# Mutating a nanobody against a C-type lysozyme inhibitor domain

The starting design is a 119-residue nanobody modelled against a C-type lysozyme inhibitor domain-containing protein from Alphaproteobacteria.

Target: MRTPEIRSLFQNALLLAAASYLLAGCDELTRFTQERYECGNNPNGLVEIDFREFKKGSEAAVTFTDETIKMPIIESSDERFTLASQGLIVRVDRGSGTIRLTRGTSYRNVKCKKSKFRM

Starting nanobody: QVQLQESGGGLVQAGGSLRLSCAASGIILSANNAAWYRQTPGKQRERIAIITRGGTAGYVDSVKGRFTISRDDAKNTMYLQMNSLIPEDTAVYYCNLRTLSGRRIDDFWGRGTQVTVSS

The predicted pose of the binder on its target:
């Protein structure tokens, strides 16, 4: 009884560490929530924006009808993502799914559907 | 191993229709963004239609209203319905799958199928 209890405490510590590692591993396998914005037919040709990571400096995939480009996140908050590359600014309202595409002094809004995924 | 097999190409009169098929094996088509590209001699391959894994379709202006991309998940097959064909549609048509596994983007390509539109 006492020897099994001592082994049980040690085994419980190993199981807790293994469970913590497995839970962390499961979190890594499932990953944090991915966000995707799917845009219906629109004159700007924007089809999808796919966020696999949310922090500033990470890249999102921006899919137009004729090309897909990676754009760095330059602002990230609970309310908004901002992407910028080569004279294009993409501002994502995370609450409404409205995407603002800006080039120079001109902008267009595109209404898109937000989806969240476990990875 | 991943394989994409195009079929349905051929010779057709202007104003006619063709349906291209892309059968996928070794990869789940509906779990990835899928697209049709075409290439004429001396030009770069261009994307003309895309269907996202969420089912959103997008088209370049030159084919919008005439071409329809779709997929049959049970058959693991993507289609391009091509109506009102014109001689300018003459090209080799390629199917493409773009995987979005984590931060990595990989492209898989078929071997292509020739479409020739006679006047």
């Amino acid at each position: 009884m006492r020897t099994p209890e001592i082994r049980s405490l040690f085994q419980n510590a190993l199981l807790l560490a293994a469970a913590s590692y497995l839970l962390a591993g499961c979190d890594e396998l499932t990953r944090f929530t991915q966000e995707r914005y799917e845009c219906g037919n629109n004159p700007n040709g924007l089809v999808e924006i796919d966020f696999r990571e949310f922090k500033k400096g990470s890249e999102a995939a921006v899919t137009f009808t004729d090309e897909t480009i990676k754009m760095p996140i330059i602002e990230s908050s609970d309310e908004r993502f901002t992407l910028a590359s080569q004279g294009l600014i993409v501002r994502v309202d995370r609450g409404s799914g409205t995407i603002r595409l800006t080039r120079g002094t001109s902008y267009r809004n595109v209404k898109c559907k937000k989806s969240k995924f476990r990875m | 191993q991943v394989q994409l097999q195009e079929s349905g190409g051929g010779l057709v009169q202007a104003g006619g229709s063709l349906r291209l098929s892309c059968a996928a094996s070794g990869i789940i088509l509906s779990a990835n963004n899928a697209a049709w590209y075409r290439q004429t001699p001396g030009k770069q391959r261009e994307r003309i239609a895309i269907i996202t894994r969420g089912g959103t379709a997008g088209y370049v202006d030159s084919v919008k209203g005439r071409f329809t991309i779709s997929r049959d998940d049970a058959k693991n097959t993507m289609y391009l319905q091509m109506n009102s064909l014109i001689p300018e549609d003459t090209a080799v048509y390629y199917c493409n799958l773009r995987t979005l596994s984590g931060r990595r983007i990989d492209d898989f390509w078929g071997r292509g199928t020739q479409v020739t539109v006679s006047s």

Residues are numbered sequentially along each chain, not by an antibody scheme. All structures and outcomes here come from computation, not measurement.

The nanobody sits on several target strands and their adjoining loops. In CDR1, N33 hydrogen-bonds to target E48. In CDR2, I50 rests on target V47, T52 and T56 hydrogen-bond to target E38, and R53 pairs with target D50. Framework residues R47 and V60 meet the target loop around D66, while CDR3 reaches target R52, E53 and K70.

Each candidate is made from and compared with the parent, the best design so far.

## T52->K

Binder T52 hydrogen-bonds to target E38 and lies against E48. With lysine here, predicted affinity is lower, and no reliable pose emerges. A positive charge looks attractive beside two glutamates, but the long side chain may not fit.

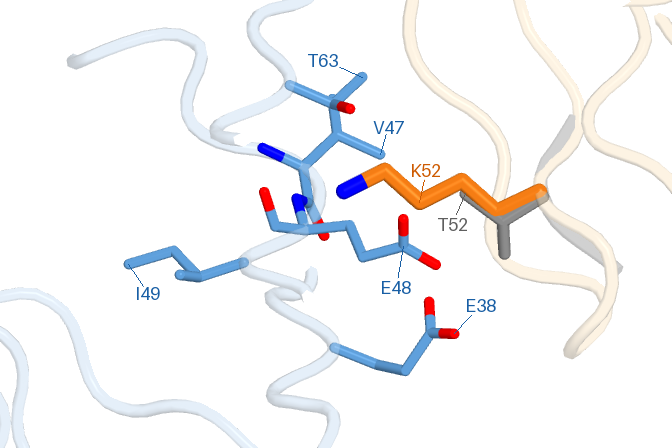
T52->K laid onto the parent's pose near target E38, V47 and E48, with the old side chain gray, the new one orange and target residues blue. In every panel, a dashed line is a polar contact in that particular model; the text counts only contacts that most of the models share.

## N33->L

In CDR1, N33 makes a hydrogen bond to target E48. The leucine candidate is inferior by the score and cannot be placed with confidence. Leucine is similar in size but cannot donate that bond, which probably leaves the carboxylate facing a nonpolar group.

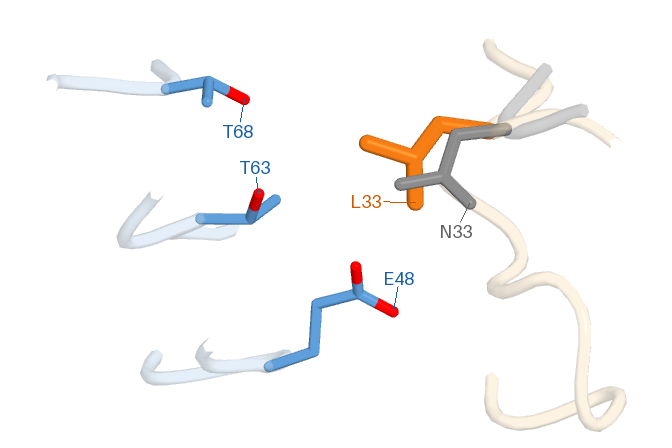
N33->L with target E48, T63 and T68.

## T52->M

Methionine replaces the binder threonine that touches target E38 and E48. The mutation is computed to be unfavorable, and the pose becomes uncertain. Since both charged lysine and neutral methionine fail, length is a plausible shared problem.

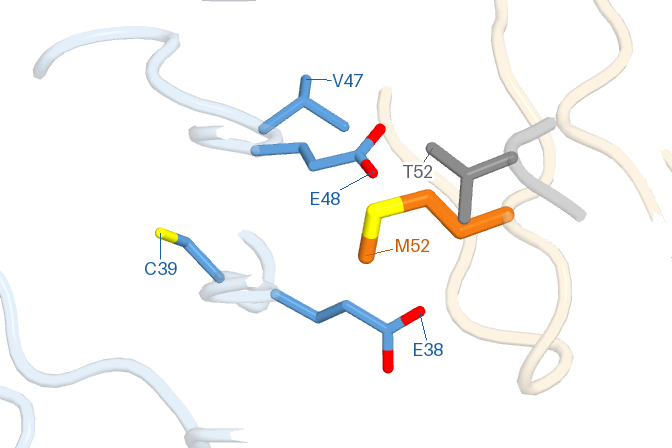
T52->M with target E38, C39, V47 and E48.

## R53->D

Binder R53 forms a salt bridge with target D50 and leans on R36, despite the nearby positive charges of target R36 and R52. Aspartate lowers predicted affinity, leaving no dependable pose. It might have suited those arginines, but repulsion from target D50 and E38 may outweigh that.

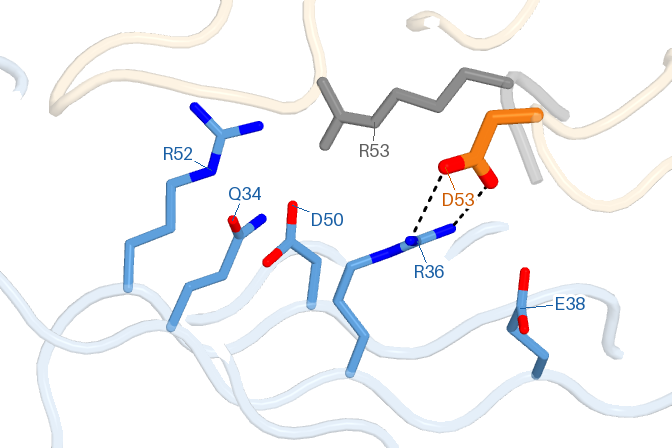
R53->D with target R36, E38, D50 and R52.

## R53->F

The same arginine, with its contacts to target D50 and R36, becomes phenylalanine. By the score, this candidate is inferior. Its placement is unresolved, perhaps because a broad, rigid ring fits poorly among these charged side chains.

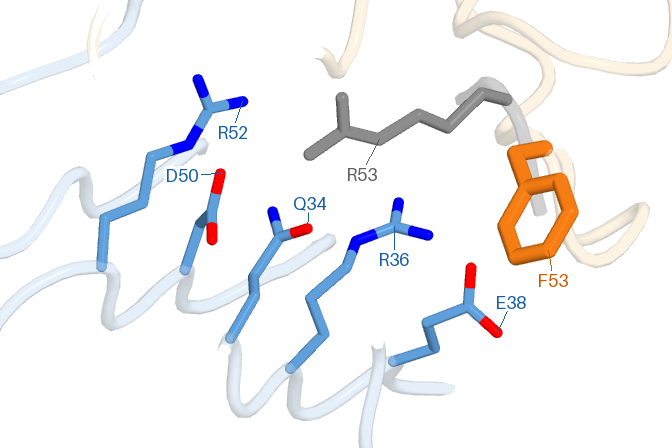
R53->F with target R36, E38, D50 and R52.

## R53->I

Isoleucine now takes the place of the arginine that pairs with target D50. Predicted affinity is about unchanged, and the parent is retained. I53 only grazes target R36, so the salt bridge appears dispensable. Its loss may be offset by relief of the repulsion between arginines.

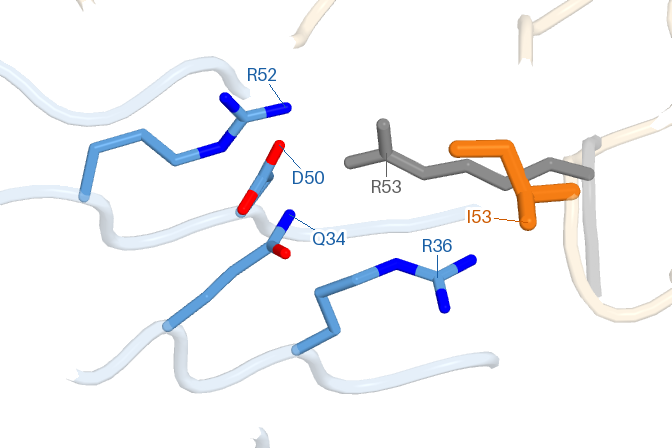
R53->I with target R36, D50 and R52.

## T52->N

Asparagine replaces binder T52, the neighbor of target E38 and E48. The score rates the two about equal, so threonine stays. The pose shifts, and N52 hydrogen-bonds to the backbone of target C39. Binder T56 trades its bond to target E38 for contact with G40, while binder I105 leaves target K70. A short side chain seems tolerable here, with gains and losses cancelling.

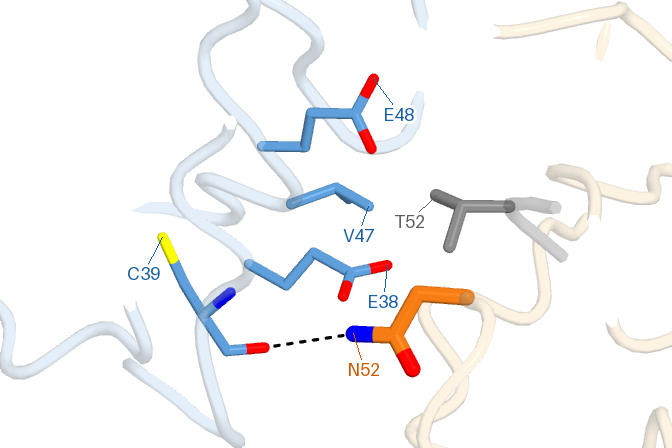
T52->N with target E38, C39, V47 and E48.

## R103->A

In CDR3, R103 lies against target E53 and forms a salt bridge with it. Alanine is computed to be favorable, and this candidate becomes the parent. The backbone of A103 hydrogen-bonds to target K70, and binder R98 gains a bond to target T68, although binder T52 loses contact with target E48. Removing the long side chain may let CDR3 settle into contacts worth more than the salt bridge.

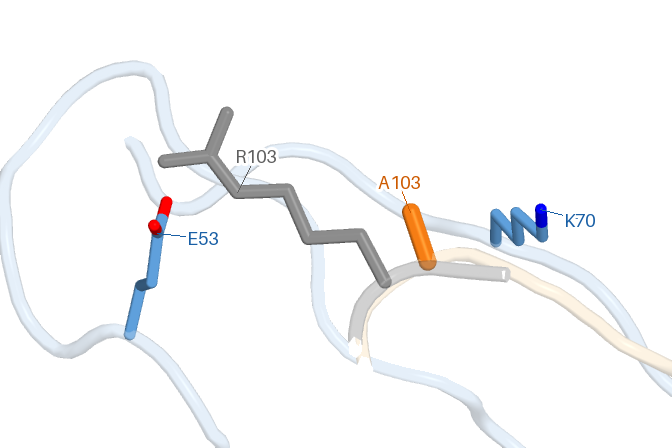
R103->A with target E53 and K70.

## G58->W

G58, in CDR2, only brushes target T65. Tryptophan gives much lower predicted affinity and no trustworthy pose. Whatever space lies beside the glycine, it probably cannot hold a rigid double ring.

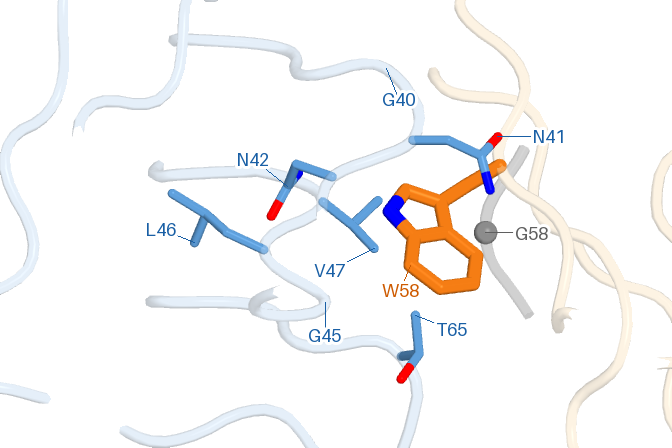
G58->W with target G40, G45, L46, V47 and T65.

## G102->S

G102, in CDR3, makes marginal contact with target R52. The serine candidate is inferior by the score. S102 just skims target R52 and E53. Binder T52 regains target E48, but binder R98 loses its bond to target T68. Serine may disturb a loop shape that glycine permits, while adding little of its own.

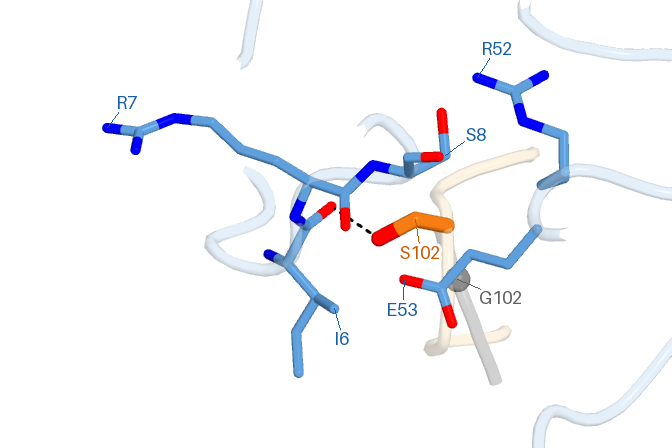
G102->S with the parent laid onto the new pose, near target R52 and E53.

## I50->D

Binder I50 rests against target V47. Changing it to aspartate is computed to be strongly unfavorable, and the complex has no well-defined pose. The likely cost is replacing a hydrophobic contact with a charge that must shed water next to valine.

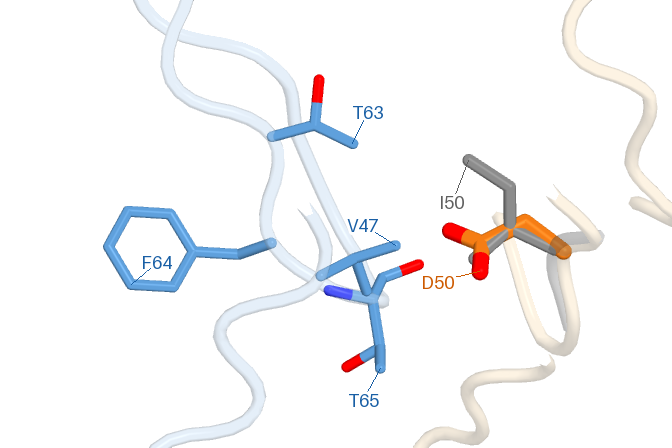
I50->D laid onto the parent's pose, near target V47, T63 and T65.

## G54->N + G102->D

Both binder glycines touch the target only lightly, G54 at E38 and G102 at R52. Predicted affinity falls sharply, with no reliable placement. Aspartate could in principle pair with target R52, but either new side chain might strain its loop. The two effects cannot be separated.

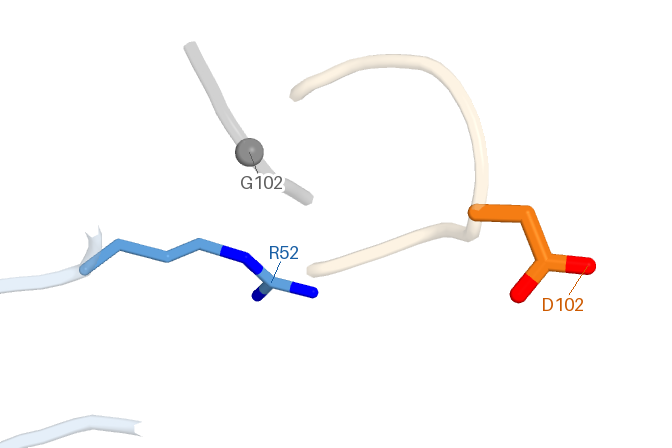
G102->D laid onto the parent's pose, near target R52.

## I50->F

Phenylalanine replaces the binder isoleucine that meets target V47. This candidate is far inferior by the score, and its pose is uncertain. Hydrophobic character alone seems insufficient, and the ring is probably too large or too flat for the site.

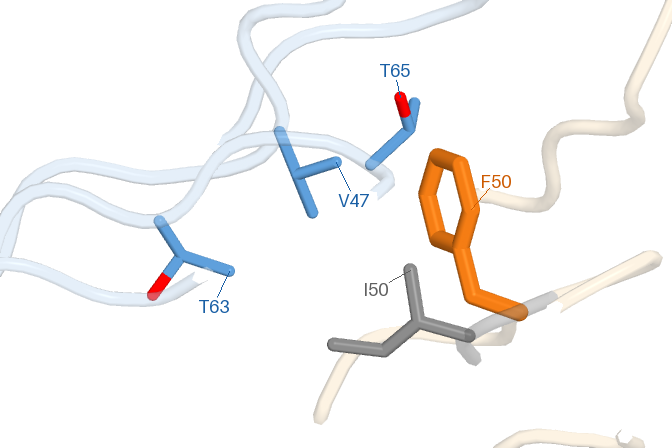
I50->F with target V47, T63 and T65.

## G54->N + G102->V

Asparagine again replaces binder G54 beside target E38, while valine replaces binder G102 beside target R52. The pair is computed to be very unfavorable and yields no convincing pose. G54->N is common to both double mutants, but position 102 does not tolerate even serine well, so either site could be responsible.

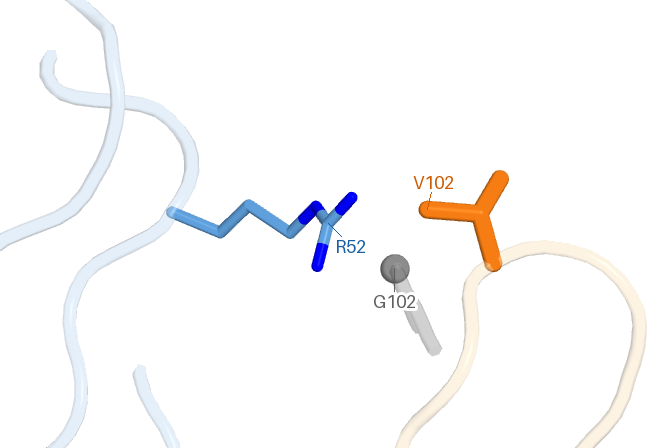
G102->V laid onto the parent's pose, near target R52.

## I50->L + G54->R

Binder I50 contacts target V47, and binder G54 grazes target E38. With leucine and arginine in their places, predicted affinity is much lower. No dependable pose is available to show whether arginine reaches the glutamate. Altered packing at position 50, crowding at position 54, or both could be the cause.

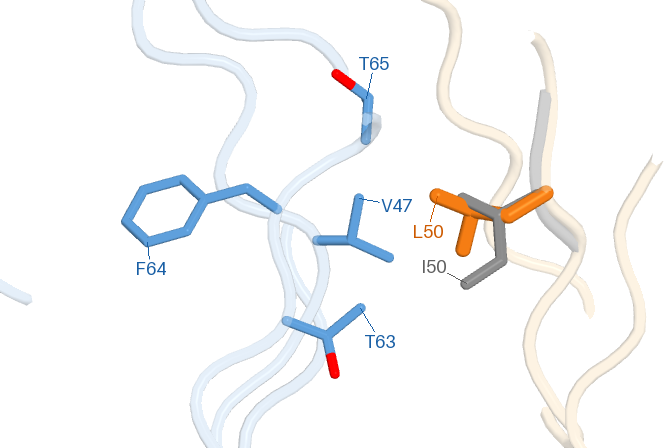
I50->L laid onto the parent's pose, near target V47, T63 and T65.

## L100->V

The side chain of L100, in CDR3, makes only slight contact with target D50. Valine is superior by the score and joins R103->A in the parent. V100 sits against target D50, and three more contacts appear: binder I50 with target T65, binder R53 with target E38, and binder I105 with target A61. The shorter side chain may let the two surfaces draw closer.

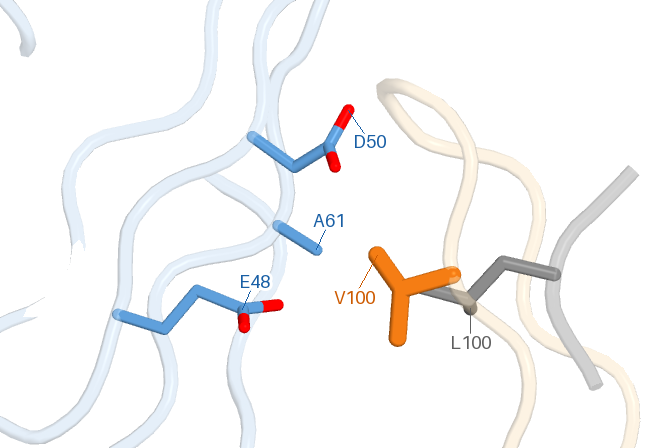
L100->V with target E48, D50 and A61.

## G58->M

Binder G58, which hardly reaches target T65, becomes methionine. Predicted affinity is higher, and the mutation is carried forward. M58 lies across target V47 and T65. Binder R47 adds hydrogen bonds to the backbone of target T65 and E67, and binder R53 forms a salt bridge with target E38. Unlike tryptophan, a slender, flexible side chain can apparently fill this space and extend the hydrophobic patch around binder I50.

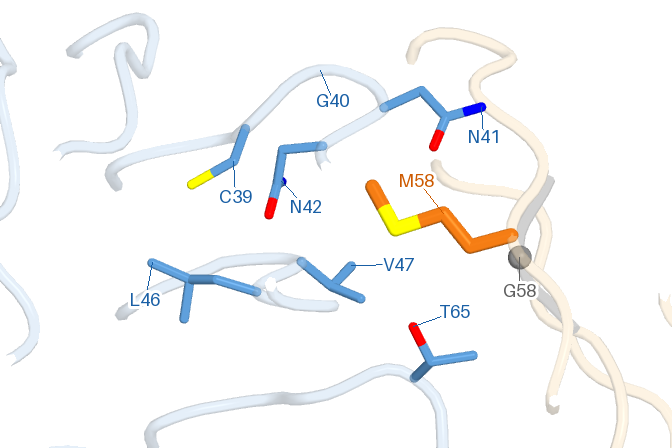
G58->M with target G40, L46, V47 and T65.

## T52->G + R98->T

In the current parent, binder T52 only grazes target V47, and R98 in CDR3 hydrogen-bonds to target T68. The combination is computed to be favorable and becomes the parent.

G52 still just brushes target V47, and T98 has no persistent target contact. Binder M58 gains target G45, and binder I105 gains target T68. Meanwhile, binder R47 loses its bond to target T65, and binder R53 its salt bridge with target E38. Trimming side chains may help their neighbors settle, but the contacts do not clearly explain the gain, and neither mutation can be credited alone.

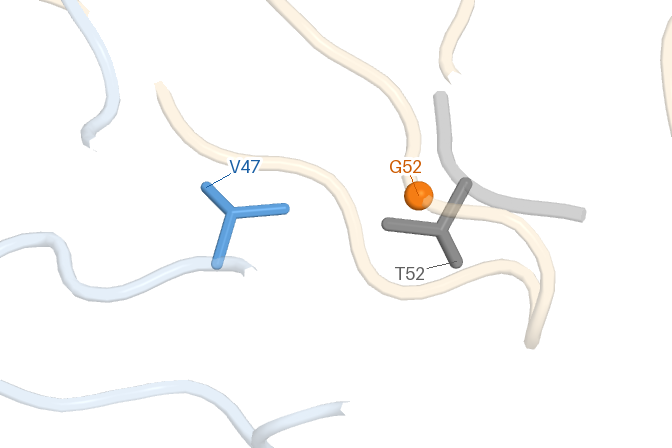
T52->G with target V47.

## I50->L

Binder I50 now touches both target V47 and T65. With leucine as the only change, the candidate is inferior by the score, and the parent stands. L50 keeps V47 but loses T65, suggesting that isoleucine's branch near the backbone fits this spot better.

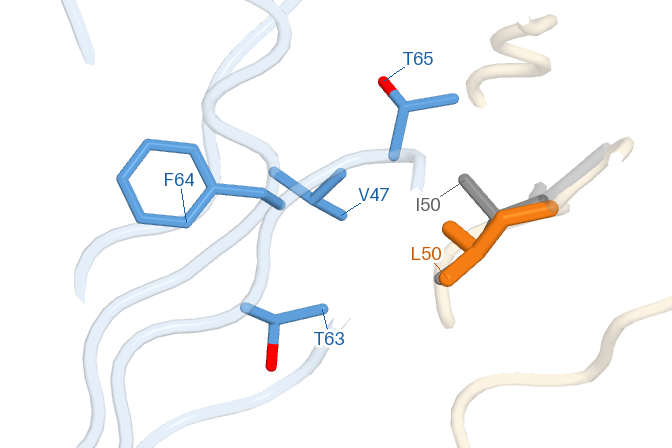
I50->L with target V47, T63 and T65.

## The final design

The best design carries T52->G + G58->M + R98->T + L100->V + R103->A. It is far superior to the start by the score, and its interface is modelled with confidence.

Final nanobody: QVQLQESGGGLVQAGGSLRLSCAASGIILSANNAAWYRQTPGKQRERIAIIGRGGTAMYVDSVKGRFTISRDDAKNTMYLQMNSLIPEDTAVYYCNLTTVSGARIDDFWGRGTQVTVSS

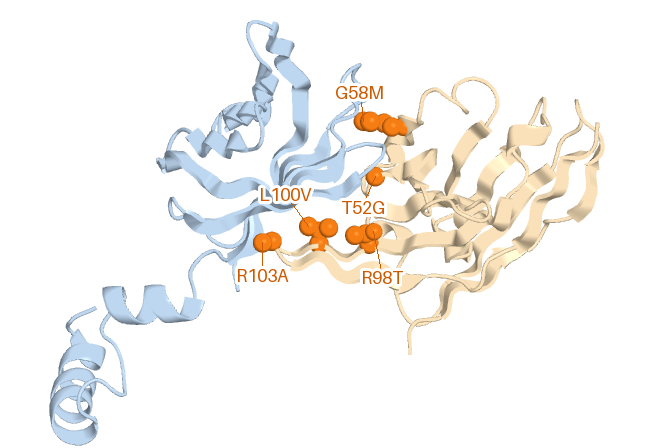
The whole final complex, with the target pale blue, the binder pale orange and side chains that differ from the start as orange spheres.

## What this target wants from a binder

The predictions favor well-fitted aliphatic side chains over target V47 and T65. Isoleucine at binder position 50 outperforms leucine, phenylalanine and aspartate. Beside it, methionine at 58 covers target G45, L46, V47 and T65, whereas tryptophan is strongly disfavored.

Polar contacts surround that patch. The models favor a hydrogen-bonding side chain at binder position 33 for target E48. Binder R53 ends up paired with E48 too, though isoleucine does about as well on the starting design, and aspartate and phenylalanine do worse. Framework R47, never mutated, bonds to target T68 and the backbone of F64 and E67.

In CDR3, the predictions favor compact residues that let the loop lie close. Binder V100 meets target D50, S101 hydrogen-bonds to target R52, and the G102 backbone bonds to target D50 and A61. Binder A103 touches target E59, and I105 rests on target A61, T68 and K70.

The results argue against long side chains at binder position 52 and against replacing G102. Keeping G54 is prudent, though it is only ever changed alongside another mutation. Overall, the predictions favor close fit over additional charge pairs, even on this highly charged surface.